The target was a universal stress protein from Brachymonas.

Target sequence: MKILIAIDGSQVSHHEVQHALQLVRNGLQASFVLANVQEAPSTYERLTAQGNEEMLANVAFGAGTDALAESVRLIEQAGVSYITEVISSGNPAQSIIELVHLHGCNLIITGTRAQSRLRNVLGGSVSRELIDDAPVPVLVVKLPDPILSEP

Starting binder, a 69-residue minibinder: NRKYPPPTKKEFKDNLKKMKELFKKLDFSDKEEVEVFLRFVQKLKGYYKPNFPVGELEKVEQELLKKLQ

The predicted pose of the binder on its target:
Amino acid sequence: MKILIAIDGSQVSHHEVQHALQLVRNGLQASFVLANVQEAPSTYERLTAQGNEEMLANVAFGAGTDALAESVRLIEQAGVSYITEVISSGNPAQSIIELVHLHGCNLIITGTRAQSRLRNVLGGSVSRELIDDAPVPVLVVKLPDPILSEP
Amino acid sequence: NRKYPPPTKKEFKDNLKKMKELFKKLDFSDKEEVEVFLRFVQKLKGYYKPNFPVGELEKVEQELLKKLQ
């Protein structure tokens, strides 16, 4: 079984990896595709790069590699087979779906930000698009909202 | 054979200066804009961290994180 894990380097990415590793500990034979999606360059990035598209691409690749670094360490410590992919161009959700087809993935694990006290379902736009469009099951991982633990 | 050349010291210094100029103009009351700037700073930090001291980027990052709390 091949599982694509969408990793942005945040705290929720750690929980995505832990859930994936728990499936393997419980007997699932799997390998991983660790995918980082870099958002389109911000206005600040474009102002800094001053039209240098090669610099924008280098920055995206370096930031993506850095965002994957902790997840790679965890998976290597667990002895599970993996590859990494950094996506820095095109629509992020469609690029993930292309990787699913390319690598023959059977499952996508993605994260979203835990809901605030407002309880809105406003996860990241990439995870919502994956739920709507992905050709395989999508497992969505959330962190508990600290504010919800008050009462 | 990297596709792109590794960053130079001049590039790092120029981009750090540009980031600081943009930081001075940032509207801290606009939390969406603060989040966008934070992601920009984090992206630069990840890019330069292997080769250059990123302490100034880390300081700006921490200030932005405090504003979002």

All structures and outcomes here are predictions, with no measured affinities behind them.

The first design combined P5L, E33K, F40M and K43R. Binder P5 had grazed target N58, E33 had hydrogen-bonded to target Y44, and F40 had rested on target Y44, E45 and T48. Binder K43 had formed a salt bridge with target E45, bonded to the E39 backbone and lain against V59, A60 and A63. The design ranked level with the start, which remained the running best. L5 lost contact, K33 only brushed Y44, and M40 gave up T48. R43 kept the salt bridge and backbone bond and added a hydrogen bond to target Q38, so gains may have offset losses.

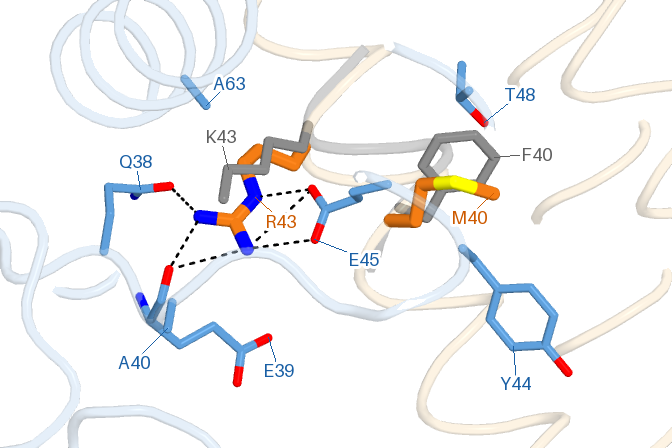
Binder K43R and F40M near target Q38, E39, Y44 and E45, with old side chains gray, new ones orange and target residues blue. These views use one predicted model apiece and draw its polar contacts as dashes; the discussion ignores those that don't recur across predictions.

Next, F40M and K43R were tried without the other swaps, replacing the ring on target Y44 and the lysine paired with target E45. Again the ranking held steady, and the start was kept. M40 still covered Y44 and E45, while R43 repeated its polar contacts. The pair probably worked as substitutes because one stayed hydrophobic and the other long and positive.

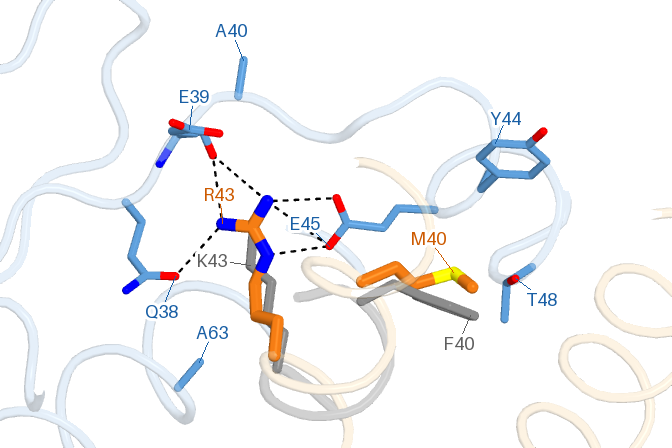
Binder K43R and F40M beside target Q38, Y44, E45 and T48.

Y47Q and K49S changed two residues on the binder's second helix. Y47 had lain across target N58 and V59, and K49 had formed a salt bridge with target D66. This design scored far below the start. Q47 reached only V59, and the short, neutral S49 had no lasting partner. Losing the ring, the charge pair or both could have accounted for the drop.

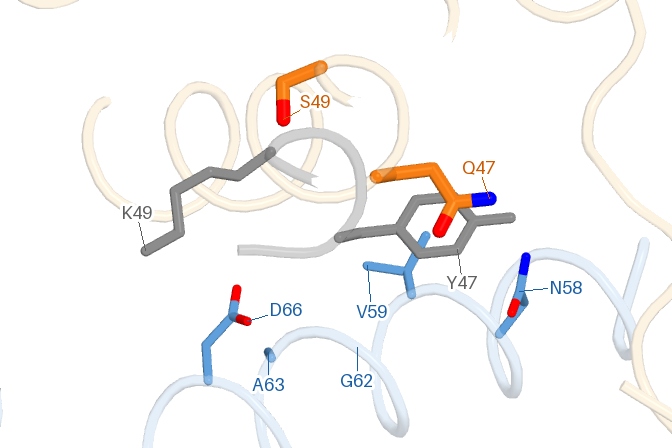
Binder Y47Q and K49S with target N58, V59 and D66.

Y4W and Y47N replaced two binder tyrosines: Y4, in the N-terminal loop against target A57 and N58, and Y47, against target N58 and V59. The result ranked much worse than the start. W4 touched only A57. N47 kept both neighbors, but a small polar amide would bury less of them than a ring, a plausible cost that could not be separated from that of Y4W.

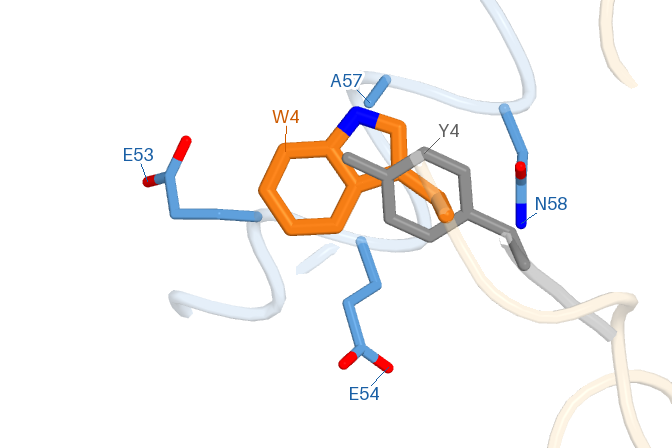
Binder Y4W near target E54, A57 and N58.

K43I, G46H, Y47F and Y48H rewrote a stretch of the second helix. Binder K43 had paired with target E45 and Y47 had covered target N58 and V59, while G46 had skimmed target G62, A63 and D66, and Y48 target M55. The design fell far below the running best. No reliable pose emerged, so its contacts were unknown. Isoleucine could not have kept the salt bridge, and histidine may have crowded the space that glycine left open.

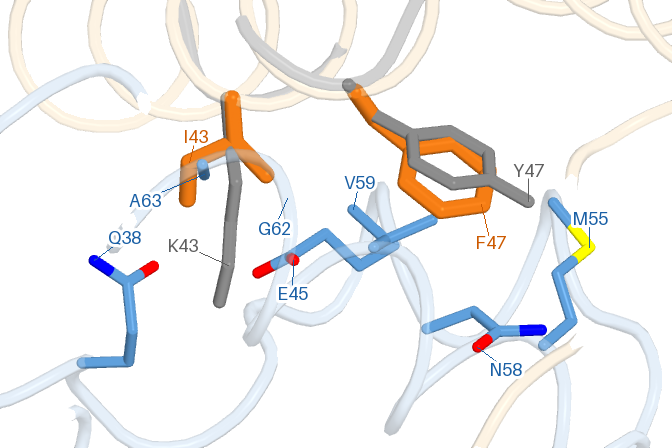
Binder K43I and Y47F, laid onto the earlier pose, near target E45, N58 and V59.

L22I and Y47V put beta-branched side chains where binder L22 had met target Y44 and binder Y47 had met target N58 and V59. They ranked far worse than the start, and the binder could not be placed with confidence. Such residues suit helices less well than leucine, and valine has little of tyrosine's reach. Either effect might have contributed.

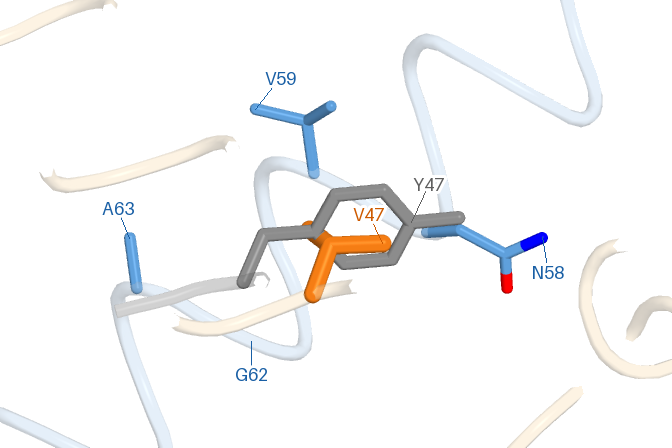
Binder Y47V beside target N58, V59, G62 and A63.

Another design carried E33S, F40W, K43E and Y47A. Binder E33 and F40 had engaged target Y44, K43 had paired with target E45, and Y47 had sat on target N58 and V59. It scored well below the start, by a large margin, and gave no trustworthy pose. E43 would have faced a like charge at E45, and A47 removed the ring. Both were plausible liabilities, though neither was isolated.

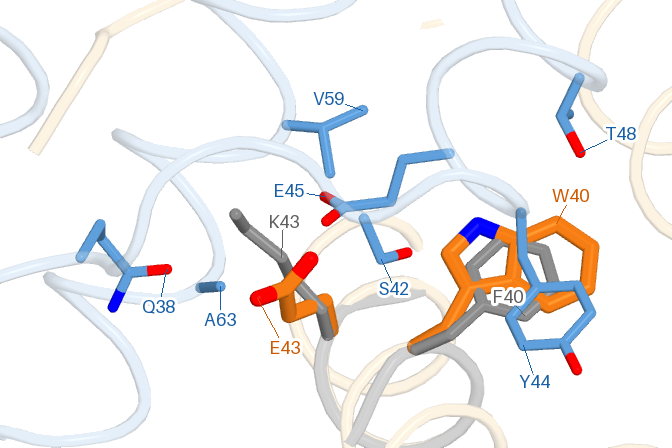
Binder K43E and F40W, laid onto the earlier pose, near target Y44, E45 and T48.

E11V and E33F exchanged two binder glutamates for hydrophobic residues. E11, on the first helix, had grazed target M55, and E33 had hydrogen-bonded to target Y44. The pair ranked worse than the start. V11 made no persistent contact, and F33 only skimmed Y44, so the added hydrophobic surface apparently found little to bury against. The lost hydrogen bond was an incomplete explanation, since the E33K design had lost it without falling.

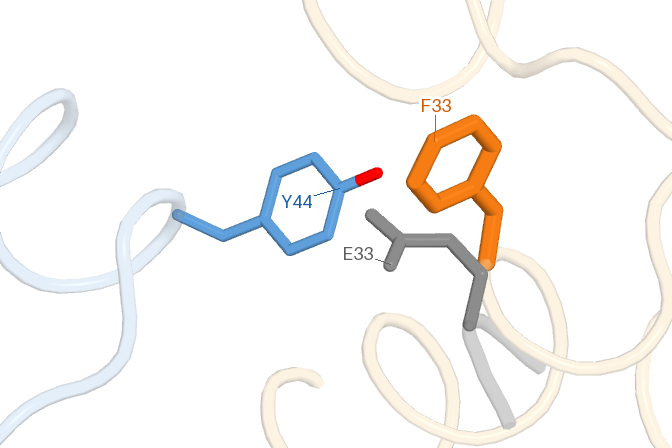
Binder E33F beside target Y44.

R2L and Q42R altered binder residues that had no regular contact with the target, one in the N-terminal loop and one on the second helix. This design scored above the start and became the running best. L2 settled against target N58, and the backbone of binder Y4 gained a hydrogen bond to that residue, while R42 stayed unengaged. The leucine may have helped seat the loop on the target helix, although it was never tried alone.

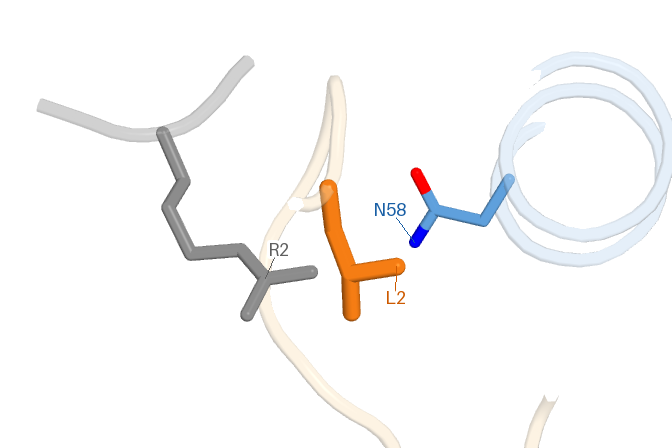
Binder R2L at target N58, with the old binder laid onto the new pose.

K18Y, L26R, F37L and L44M were added to that design. Binder K18 had leaned on target L47 and T48, and F37 on target Y44. Binder L26 had just reached target Y44, and binder L44 target M55. The ranking was essentially unchanged, and the swaps were not kept. Y18 and L37 held their predecessors' contacts, R26 hydrogen-bonded to Y44, and M44 met target V59. The contacts did not explain why these additions brought no gain.

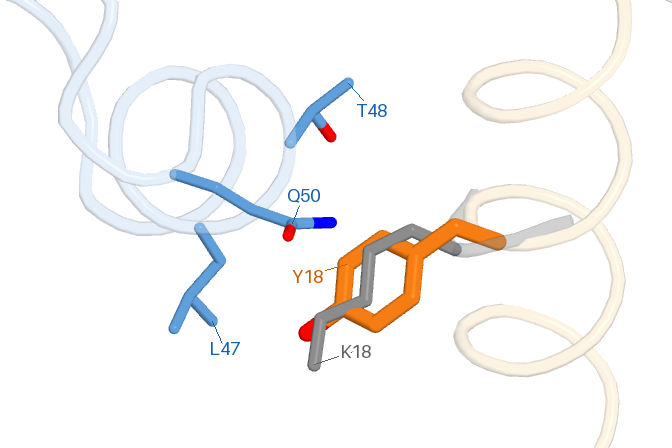
Binder K18Y with target L47, T48 and Q50.

Y4K, K18R, L22M and E33V came next. In the running best, Y4 lay along target E54, A57 and N58, K18 touched target L47 and T48, L22 touched target Y44 and L47, and E33 bonded to target Y44. The design ranked worse. R18 made hydrogen bonds to target Q50 and the T48 backbone, and M22 kept its neighbors. However, K4 traded E54 and A57 for target F61, the backbones at binder positions 4 and 5 lost their bonds to N58, and V33 only brushed Y44. These losses probably outweighed the new bonds.

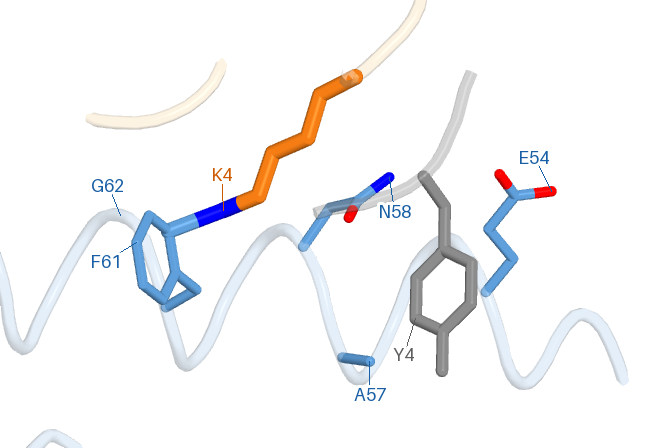
Binder Y4K near target E54, A57, N58 and F61.

L2Q and K3S changed the binder's loop, where the L2 side chain had rested on target N58 and the K3 backbone had bonded to it. This scored below the running best. Neither new residue held on to the target, and binder Y4 lost target E54, A57 and its backbone bond to N58. The loop seemed to act as a unit, loosening beyond the swapped positions.

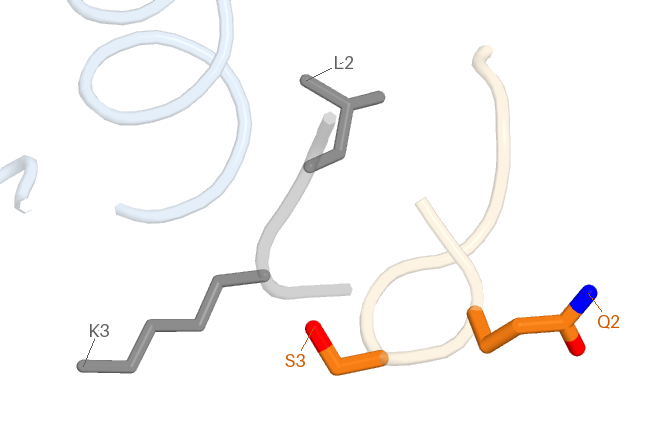
Binder L2Q and K3S, with the old binder laid onto the new pose and no target residue near enough to draw.

L26K, R39K, F40I and Y48F were made together. Binder F40 had covered target Y44, E45 and T48. The others had made only glancing contact: L26 with target Y44, R39 with target R119 and N120, and Y48 with target M55. The design ranked far worse than the running best, with no dependable pose. F40I was the natural suspect, since branched isoleucine might not fill a site that had accepted flexible methionine, but the other swaps could have contributed.

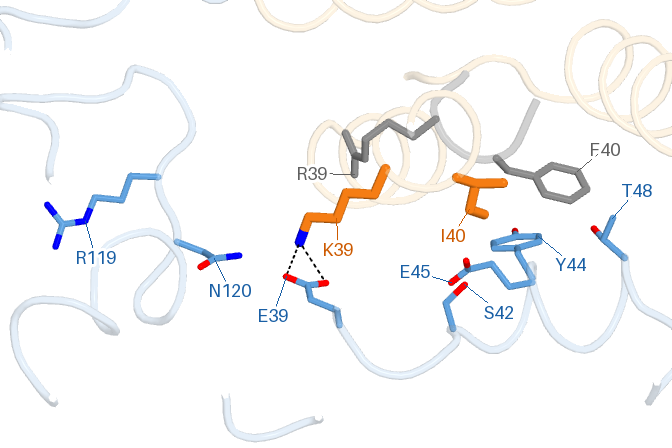
Binder F40I and R39K near target Y44, E45, T48, R119 and N120.

L22K and E32A replaced a binder leucine lying against target Y44 and L47 and a glutamate with no stable target contact. The outcome was a score below the running best. K22 kept Y44 but lost L47, binder K18 slipped off target T48, and A32 touched nothing steadily. A charged side chain was likely a poor match for this hydrophobic patch.

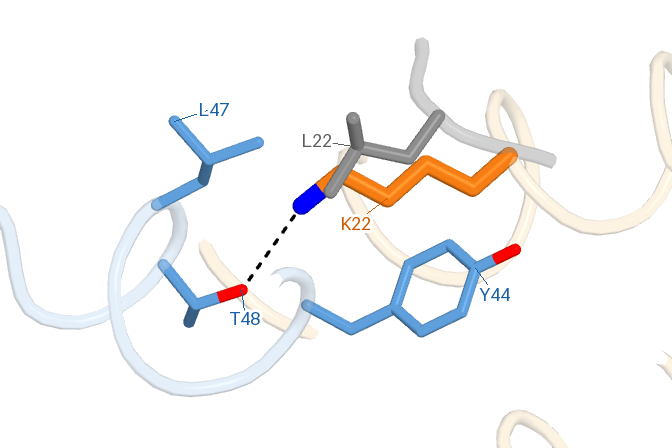
Binder L22K with target Y44, L47 and T48.

N1Y, K3F, E33D and E35R touched both the loop and the second helix. Binder N1 had grazed target F61, the K3 backbone had bonded to target N58, E33 had bonded to target Y44, and E35 had grazed target L118. The design ranked worse than the running best. D33 preserved its hydrogen bond, but Y1, F3 and R35 found no lasting partners. The pose shifted, and binder Y4 moved from target E54 and A57 toward F61, losing its backbone bond to N58. A displaced loop was again a likely cost.

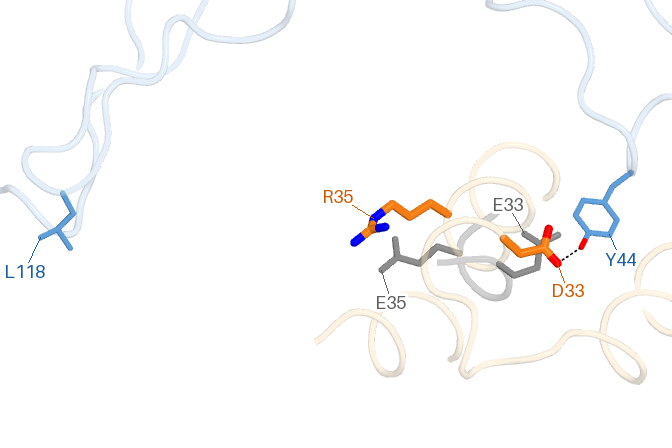
Binder E33D and E35R near target Y44 and L118.

K3P, K9R, N15Q and K18R changed the loop and the first helix. Binder K3 had bonded through its backbone to target N58, and K9 had no steady partner. N15 had touched target T48 and M55, and K18 target L47 and T48. This design scored far above the running best and replaced it. P3 nestled against target A57, N58 and F61, perhaps also stiffening the loop, while R9 remained free. The longer Q15 hydrogen-bonded to target T48 and the A49 backbone, and R18 bonded to target Q50 and the T48 backbone. Both suited the polar groups exposed at the end of that target helix. No single swap could be credited, and R18 had made the same bonds in a design that ranked worse.

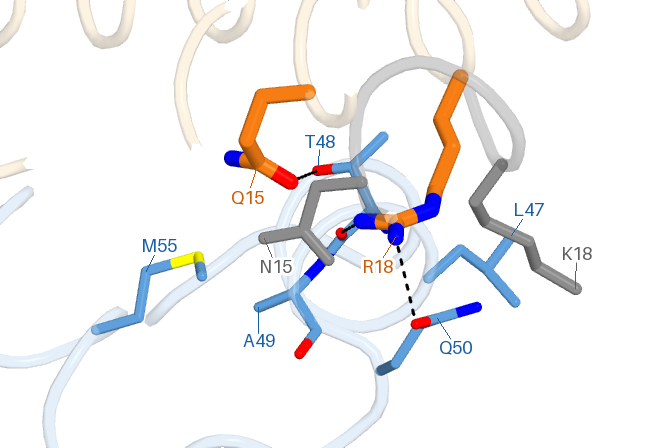
Binder K18R and N15Q with target T48, A49, Q50 and M55.

E11W and F37Y were built on this running best, in which binder E11 rested on target M55 and F37 on target Y44. They ranked worse and were dropped. Y37 kept its contact, and W11 spread over target E54, M55 and N58. Meanwhile, binder L2 lost N58, and P3 lost both A57 and N58. The bulky tryptophan may have competed with the loop for the same surface.

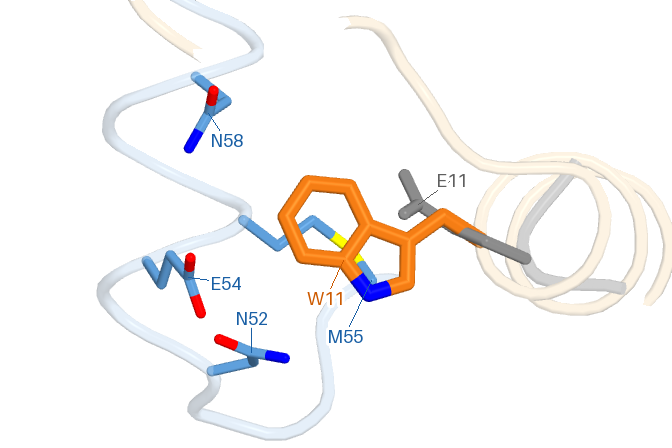
Binder E11W near target E54, M55 and N58.

The best design overall carried R2L, K3P, K9R, N15Q, K18R and Q42R. It ranked far better than the start, with a confidently predicted interface.

Final sequence: NLPYPPPTRKEFKDQLKRMKELFKKLDFSDKEEVEVFLRFVRKLKGYYKPNFPVGELEKVEQELLKKLQ

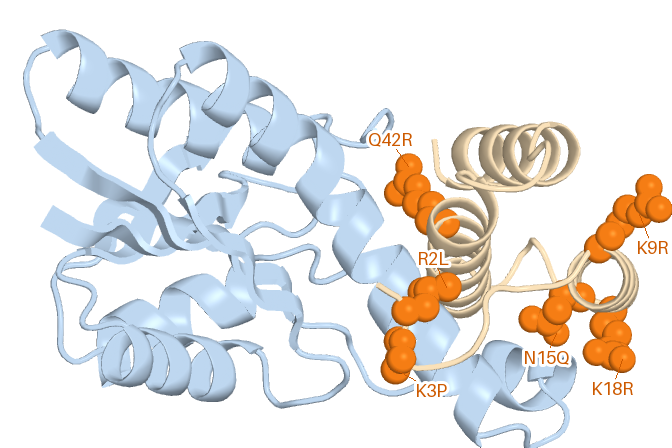
The final complex, with the target pale blue, the binder pale orange and side chains that differ from the start as orange spheres.

The predictions favored a binder whose N-terminal loop lay closely along target E54, A57, N58 and F61, using L2, P3, Y4 and backbone hydrogen bonds to N58. On the first helix, they favored long hydrogen-bond donors, Q15 and R18, facing target T48, A49 and Q50. Target Y44 was best surrounded by the binder's hydrophobic L22, V36, F37 and F40, with E33 supplying a hydrogen bond. Methionine at 40 and arginine at 43 were tolerated together. Long positive side chains at binder 43 and 49 matched target E45 and D66, and binder Y47 covered target N58 and V59. Every design that replaced Y47 ranked far worse, although each carried other swaps too.

With the same caution about combined swaps, the predictions argued against removing or reversing the charge at binder 43, putting lysine at 22 or isoleucine at 40, and adding bulk at 11. Designs that unseated the N-terminal loop repeatedly ranked worse, even when they gained contacts elsewhere.